The target is a CULT domain-containing protein from Desulfosarcina, possibly a single domain of it.

Target sequence: MTMNGTIAKGDGRGSLSFLPHPVVYLFRPDPKPETTGGEPVGDPEDRTVAATRPVIVCRQCLHEITSHDQRKEVNGAHVHSFANPEGIIFEIACYREAWGCGYLGPSSPEFTWFAGYVWRIGVCANCHVHLGWRFSAPDGHFFHGLITSRLMSTGG

Starting minibinder: MSDSNAEARELLREILREYFEDALGAEDAARVTDEDLDLIAEVLLRLGPVSDRAAARRLVKNFFTIAVDIGIPKEDFIDELRREVERLRR

Predicted starting complex, target first:
């Protein structure tokens, strides 16, 4: 019976239908209704310095993705380094909401970096560059692991 | 977006051929037929508008970057695209 464990022939395949078909339906993400960067109706001269609301944008197209107030620590850290199955290292930062992302494909538990979470591919909703992953747990808890080198903080 | 964007599709086919030659080498890229390119371009047109050559290159690059980042071997990714293309043709 265990001899049947031989099955893993095929070269790196698995049922990888997760990219081609479902991905097409997910490229129509709704825009984030809004950012909570409320504007102060301040005094004209003493307004808080530029009311800067440092947001985080897609480095490729400058689309607003999330903001620093969504910063989240997962497993005790905001930033993590992980390798994908091919050994490519990603530095990811964790955020709760990422309204500028769209998602591709079904959720998958395969090779997840966060035990108990399945992941979904997250892309920029505007230019579709891969920005990271949305991680979800069965209890409804979720967060986004976003590739820091593909983001840019504005403001300062 | 069922409408065919003939100009955009032709541009995507050209860019896809360039991408496959660069990514797989000429011998393996030659196995990708024009019919395959047409169907892949149709899938890609659903991902975003293609207004010029730069946009087409960006769309193709961004789409295939996903396969690299999630760690799918390129051969498997191409095989999955072929399967999806077959489903769309039927």
């Amino acid at each position: 019976m265990t001899m049947n464990g031989t099955i893993a022939k095929g070269d790196g395949r698995g049922s990888l239908s997760f990219l081609p078909h479902p991905v097409v339906y997910l490229f129509r993400p709704d825009p984030k209704p809004e950012t909570t960067g409320g504007e102060p109706v301040g005094d004209p001269e003493d307004r808080t310095v530029a009311a800067t609301r440092p947001v985080i944008v897609c480095r490729q197209c400058l689309h607003e993705i999330t903001s620093h107030d969504q910063r989240k620590e997962v497993n005790g850290a905001h930033v993590h380094s992980f390798a994908n199955p091919e050994g490519i290292i990603f530095e990811i930062a964790c955020y709760r909401e990422a309204w500028g992302c769209g998602y591709l494909g079904p959720s998958s538990p395969e090779f997840t970096w966060f035990a108990g979470y399945v992941w979904r591919i997250g892309v920029c909703a505007n230019c579709h560059v891969h920005l990271g992953w949305r991680f979800s747990a069965p209890d409804g808890h979720f967060f986004h692991g976003l590739i820091t080198s593909r983001l840019m903080s504005t403001g300062g | 977006m069922s409408d065919s964007n003939a100009e955009a599709r032709e541009l995507l086919r050209e860019i896809l051929r360039e991408y496959f030659e660069d990514a797989l080498g000429a011998e393996d890229a030659a196995r990708v037929t024009d019919e395959d390119l047409d169907l892949i371009a149709e899938v890609l047109l659903r991902l975003g508008p293609v207004s010029d050559r730069a946009a087409a290159r960006r769309l193709v690059k961004n789409f295939f970057t996903i396969a690299v980042d999630i760690g799918i071997p390129k051969e498997d990714f191409i095989d999955e695209l072929r399967r999806e293309v077959e489903r769309l043709r039927r």

All structures and outcomes here are a model's predictions about the interface, and none is a laboratory measurement.

## Trial 1: Val43Arg, Val68Arg

Binder Val43, in helix 3, has no lasting target contact, while Val68, in helix 4, hydrogen-bonds through its backbone to target Asn84. Replacing both with arginine is predicted to be advantageous, and the variant becomes the parent sequence.

Arg43 lies against target Phe27, and Arg68 keeps the backbone bond while reaching target Ile88. Arginine's long hydrocarbon stem may cover these nonpolar groups, apparently outweighing the like charge of target Arg150 near Arg68. Neither edit can be credited alone.

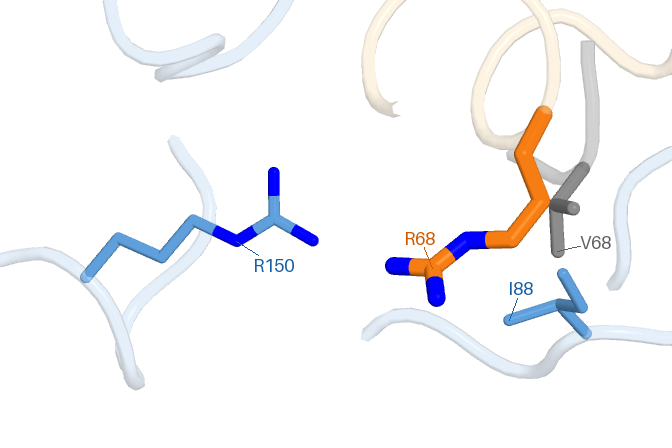
Val68Arg beside target Ile88 and Arg150, with the old side chain gray, the new one orange and target residues blue. In every panel, a dashed line is a polar contact in that particular model; the description keeps to bonds found in a majority of the models.

## Trial 2: Ala67Lys, Glu84Lys

Binder Ala67 makes no stable contact, and Glu84, in helix 5, rests against target Phe27. With both changed to lysine, computed binding goes down sharply.

Neither lysine finds a partner, the binder shifts, and contacts with target Leu26 and Val129 disappear. The added positive charge may disturb docking. The parent sequence stays.

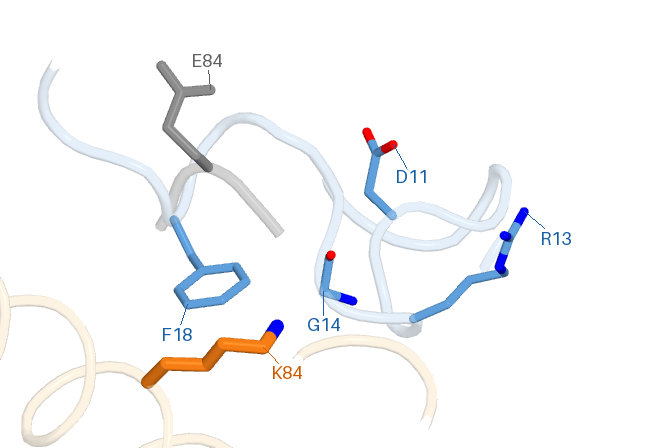
Glu84Lys, with the old binder superposed on the variant, near target Arg13 and Phe18.

## Trial 3: Arg43Phe, Leu44Val, Ile66His

Binder Arg43 and Leu44 touch target Phe27 and Leu26, respectively, while Ile66 nestles among target Ile121, Val123 and His130. The edits are predicted to be severely damaging.

The model cannot place this variant reliably. A polar histidine may suit Ile66's largely hydrophobic site poorly, though the other edits could contribute.

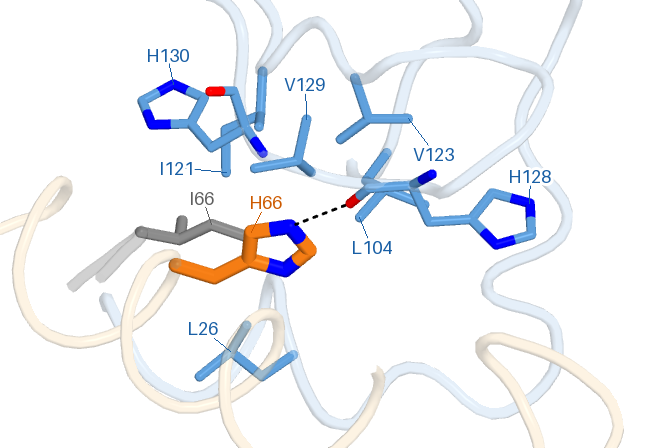
Ile66His among target Ile121, Val123 and His130.

## Trial 4: Phe63His, Asp69Glu, Leu81Ile

Binder Phe63 contacts target Leu26, and Leu81 meets target Phe27. Asp69 forms a salt bridge with target Arg150, hydrogen-bonds to His130 and Asn84, and leans on Phe90 and His130. This combination is predicted to be deleterious.

Glu69 retains the polar bonds but fits less closely against target His130. His63 still reaches target Leu26, whereas Ile81 only grazes Phe27. Even conservative swaps may loosen the fit.

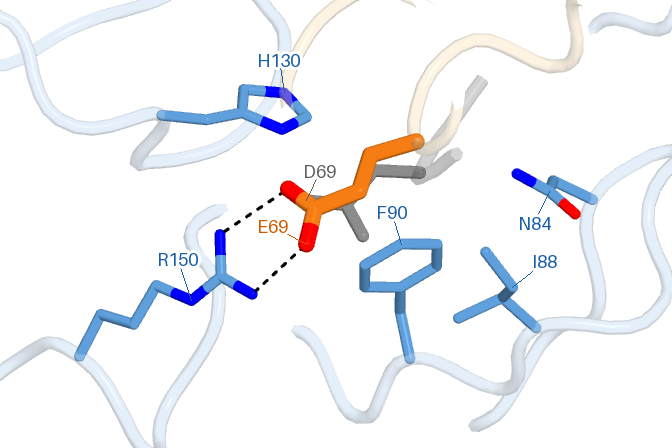
Asp69Glu with target Asn84, Phe90, His130 and Arg150.

## Trial 5: Leu59Phe, Asp69Arg

Binder Leu59 has no regular target partner, while Asp69 pairs with target Arg150. Computed binding falls steeply.

No dependable binding arrangement emerges. The likely cause is charge reversal, which would turn a salt bridge into repulsion, although Leu59Phe is not tested separately.

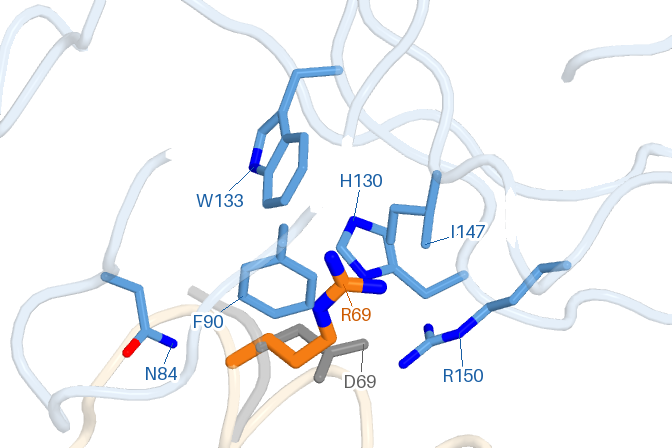
Asp69Arg, superposed on the parent's pose, near target His130 and Arg150.

## Trial 6: Asn5Arg, Glu75Ser, Phe77Ala

Binder Asn5, in helix 1, and Glu75, in helix 5, make no lasting target contacts. Phe77 sits against target Val23. The set is predicted to be beneficial and becomes the new parent sequence.

Arg5 and Ser75 remain unengaged, and Ala77 just brushes target Val23. Elsewhere, binder Leu47 trades target Leu26 for Leu104, and Ile70 gains target His21. Binder Asn62 moves its hydrogen bond from the backbone of target Cys127 to that of His128. Removing the bulky ring may let the helices settle differently, but no trial isolates that edit.

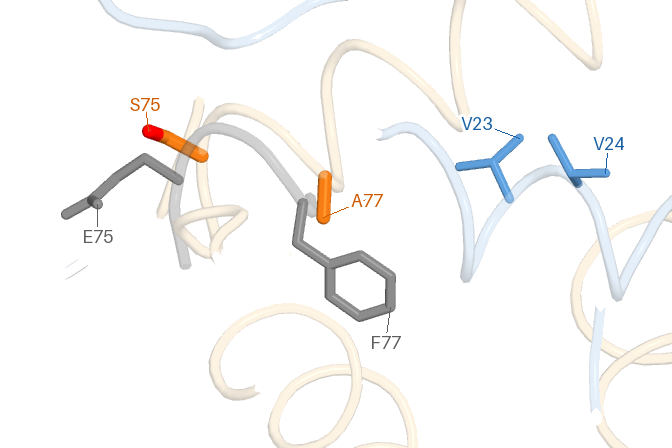
Phe77Ala and Glu75Ser, shown with target Val23 and Val24.

## Trial 7: Leu47Met, Ala67Phe, Asp76Gln

Binder Leu47 touches target Leu104 and hydrogen-bonds through its backbone to His128. Ala67 is unengaged, and Asp76 skims target Arg13. Computed binding goes down.

Met47 keeps the bond but lies against target His128 instead of Leu104. Phe67 reaches target Val23, and Gln76 grazes His21. These contacts apparently fail to compensate for losses that include Asn62's bond to target His128 and Ile70's contact with target His21.

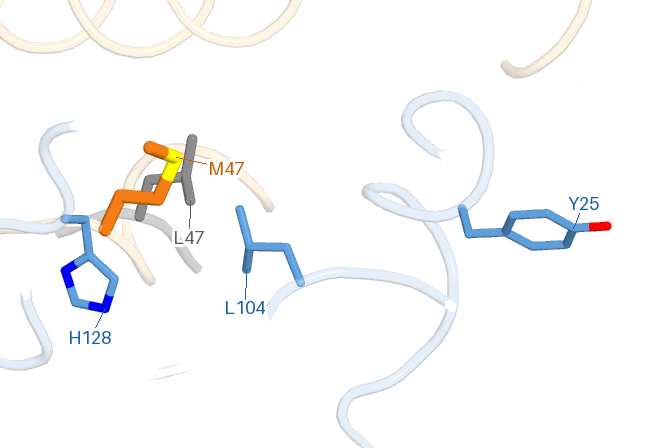
Leu47Met with target Tyr25, Leu104 and His128.

## Trial 8: Asp52Gly, Arg58Gln, Ala67Phe

None of these binder residues, loop Asp52 or helix 4's Arg58 and Ala67, contacts the target consistently. The edits are predicted to be damaging.

Gln58 hydrogen-bonds to target Gln60, and Phe67 meets target Pro22 and Val23. However, Leu47 leaves target Leu104 and Asn62's bond reverts to target Cys127. New contacts can evidently come at the expense of existing ones.

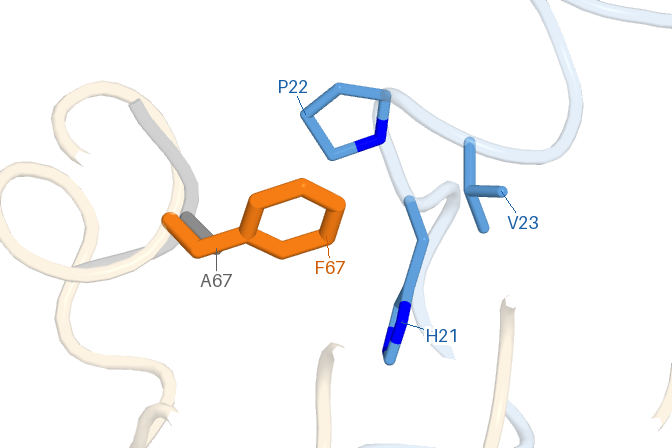
Ala67Phe beside target His21, Pro22 and Val23.

## Trial 9: Val32Leu, Arg58Gln, Arg83Ala

Binder Val32, in a loop, has no persistent target partner, and neither do Arg58 and Arg83. Changing them together is predicted to be deleterious.

Gln58 only brushes target Gln60, and the other two stay unengaged. The contacts do not explain the decline.

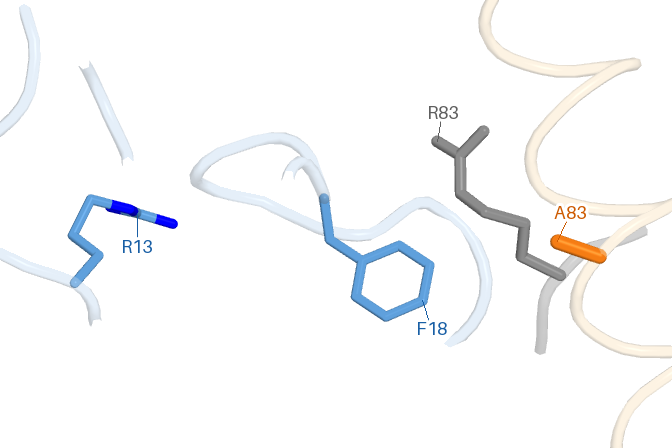
Arg83Ala, shown with target Arg13 and Phe18.

## Trial 10: Leu47Met, Ala67Phe

This trial repeats two edits from trial 7, replacing binder Leu47, which meets target Leu104 and His128, and the unengaged Ala67. Computed binding drops.

Met47 again gives up target Leu104, while Phe67 touches target Pro22 and Val23. The same Asn62 and Ile70 contacts vanish, so Asp76Gln is not needed for those losses. The ring at 67 may hold helix 4 out of place.

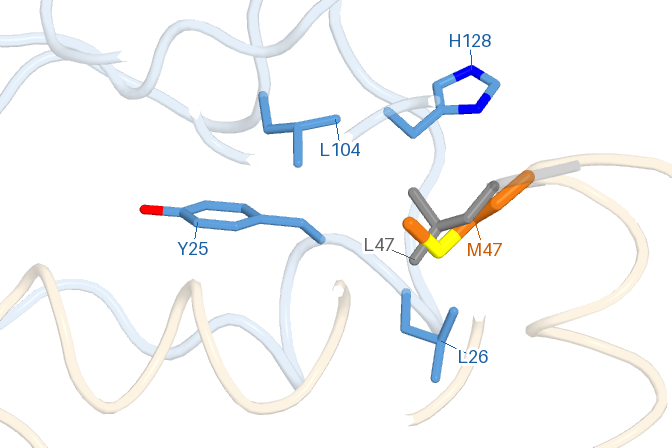
Leu47Met near target Leu26, Leu104 and His128.

## Trial 11: Leu44Val, Leu81Ile

Binder Leu44 now lacks a stable target contact, while Leu81 rests on target Phe27. The pair is predicted to be highly damaging.

The binder repositions, with Ile81 against target Leu16 and Val24, and loses contacts with target His21, Glu86 and His128. Both new residues branch close to the backbone, which helices accommodate less readily than leucine, so the binder's own structure may suffer.

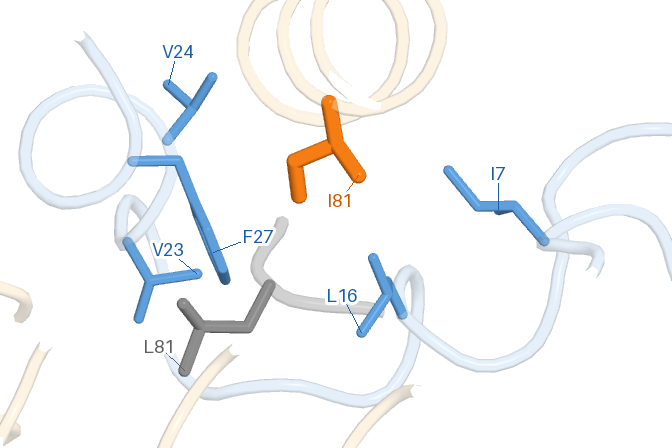
Leu81Ile, with the old binder superposed on the variant, near target Leu16, Val24 and Phe27.

## Trial 12: Leu47Ala, Ala67Leu, Ile70Phe

Binder Leu47 reaches target Leu104, Ala67 has no partner, and Ile70 fits against target His21, Trp119 and Ile121. Computed binding plunges.

The model finds no convincing placement. Larger side chains at 67 and 70 may crowd the interface just as alanine at 47 removes hydrophobic contact.

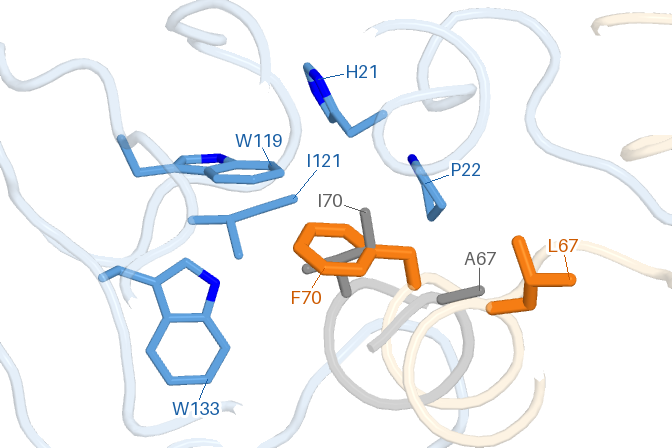
Ile70Phe and Ala67Leu, superposed on the parent's pose, near target His21, Trp119 and Ile121.

## Trial 13: Arg43Ala, Asp76Glu, Leu81Ile

Binder Arg43 and Leu81 both contact target Phe27, and Asp76 lightly meets target Arg13. The edits are predicted to be strongly deleterious.

Ala43 still touches target Phe27, but Ile81 moves to Val23 and Glu76 finds no partner. The contacts gained in trial 6 disappear. Thinner coverage of target Phe27 may unsettle the wider interface.

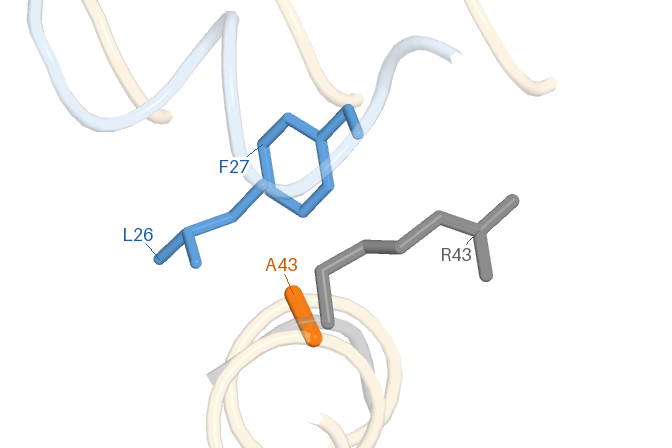
Arg43Ala beside target Leu26 and Phe27.

## Trial 14: Leu47Arg, Ile70Val, Leu81Met

These edits replace three hydrophobic binder residues: Leu47 at target Leu104, Ile70 at target His21, Trp119 and Ile121, and Leu81 at target Phe27. Computed binding goes far down.

Arg47 keeps its backbone bond but turns to target Leu26. Val70 exchanges target His21 for Pro22, and Met81 merely skims target Val23. Side-chain shape seems to matter alongside hydrophobicity.

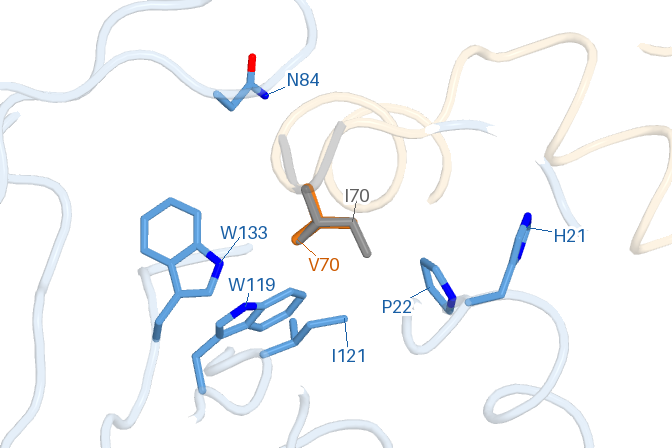
Ile70Val among target His21, Pro22, Trp119 and Ile121.

## Trial 15: Leu47Ala, Ile70Gln, Pro73Ala

Binder Leu47 contacts target Leu104 and His128, Ile70 occupies the site by target Trp119, and loop Pro73 meets target Glu86. The combination is predicted to be very damaging.

Ala47 only grazes target His128, and Ala73 loses contact. Gln70 hydrogen-bonds to target Trp133 but leaves His21 and Trp119. The new bond probably cannot repay the lost nonpolar contact.

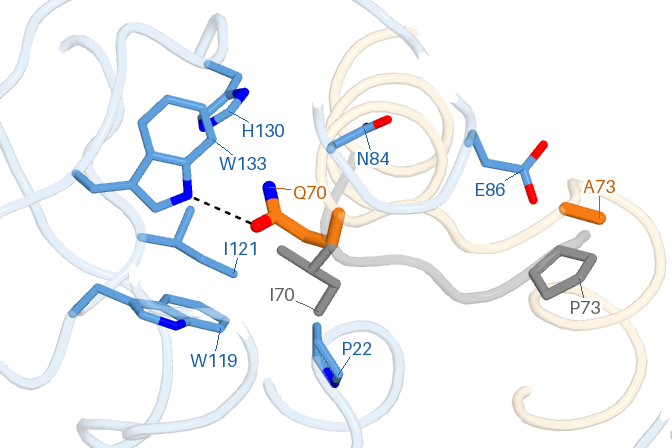
Ile70Gln and Pro73Ala with target Glu86, Trp119, Ile121 and Trp133.

## Trial 16: Arg68Lys, Leu81Phe, Glu84Asp

Binder Arg68 engages target Asn84 and Ile88, close to Arg150. Leu81 touches target Phe27, and binder Glu84 now has no stable partner. Computed binding declines sharply.

Lys68 keeps both contacts without the close approach to target Arg150, and Asp84 brushes target Val24. Phe81 spreads across target Leu16, Leu19, Val24 and Phe27, but the binder shifts and loses target Leu104 and Glu86. The ring may demand a less favorable docking position.

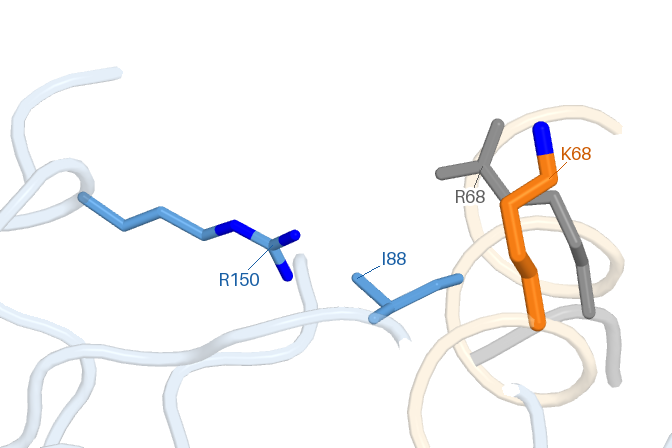
Arg68Lys beside target Ile88 and Arg150.

## Trial 17: Leu47Gly, Phe63Trp

Binder Leu47 lies against target Leu104, and Phe63 against target Leu26. The pair is predicted to be deleterious.

Gly47 preserves the backbone bond to target His128 but has no side chain to reach Leu104. Trp63 adds target Val23, while Ile70 loses target His21. Glycine's flexibility may also weaken helix 3.

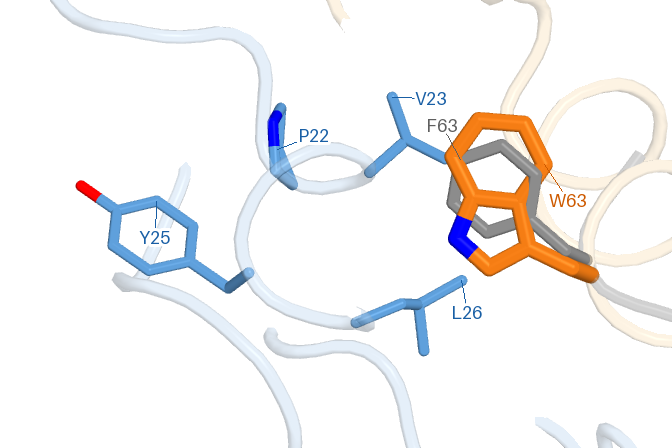
Phe63Trp near target Pro22, Val23 and Leu26.

## Trial 18: Gly48Asp, Asn62Tyr, Glu84Leu

Binder Gly48, in a loop, skims target His128, whose backbone hydrogen-bonds with binder Asn62. Glu84 is unengaged. These edits are predicted to be severely deleterious.

Tyr62 bonds to target Gln60 and the Cys127 backbone, and Leu84 reaches target Phe27. Asp48 finds no partner, and Leu47 loses both target Leu104 and its backbone bond. Added bulk may push the binder off the target's His128 loop.

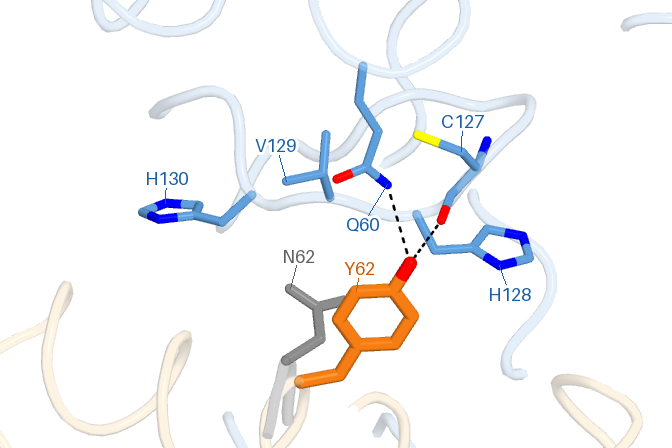
Asn62Tyr with target Gln60, Cys127 and His128.

## What the predictions favor

The best design is the parent sequence from trial 6, carrying Asn5Arg, Val43Arg, Val68Arg, Glu75Ser and Phe77Ala. Its interface is confidently modelled, and its predicted binding is far better than the starting design's.

Final sequence: MSDSRAEARELLREILREYFEDALGAEDAARVTDEDLDLIAERLLRLGPVSDRAAARRLVKNFFTIARDIGIPKSDAIDELRREVERLRR

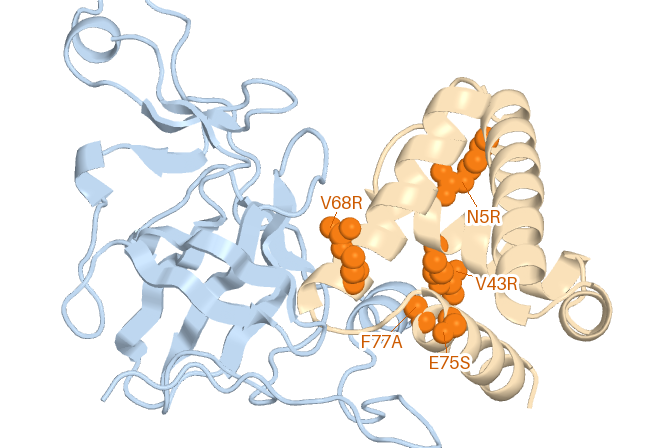
The final complex, with the target pale blue, the binder pale orange and side chains that differ from the start as orange spheres.

The predictions favor an interface centered on binder helix 4. Aliphatic Ile66 and Ile70 cover the surface around target Ile121, and the short, acidic Asp69 engages target His130 and Arg150. Arg68 lays a long side chain against target Ile88, while the compact, polar Asn62 bonds to the target's His128 backbone.

Around this center, the model favors leucine at binder 47 for target Leu104, phenylalanine at 63 for target Leu26, and Arg43 with Leu81 for target Phe27. Binder Ile72, Pro73 and Glu80 complete the rim, and positions 48, 67 and 77 appear best kept small.

The patterns to avoid are positive charge at binder 69, polar residues at 66 or 70, replacements for Leu47 or Leu81, and bulk that gains contacts by displacing others. Because every trial combines edits, these preferences remain inferences about individual positions.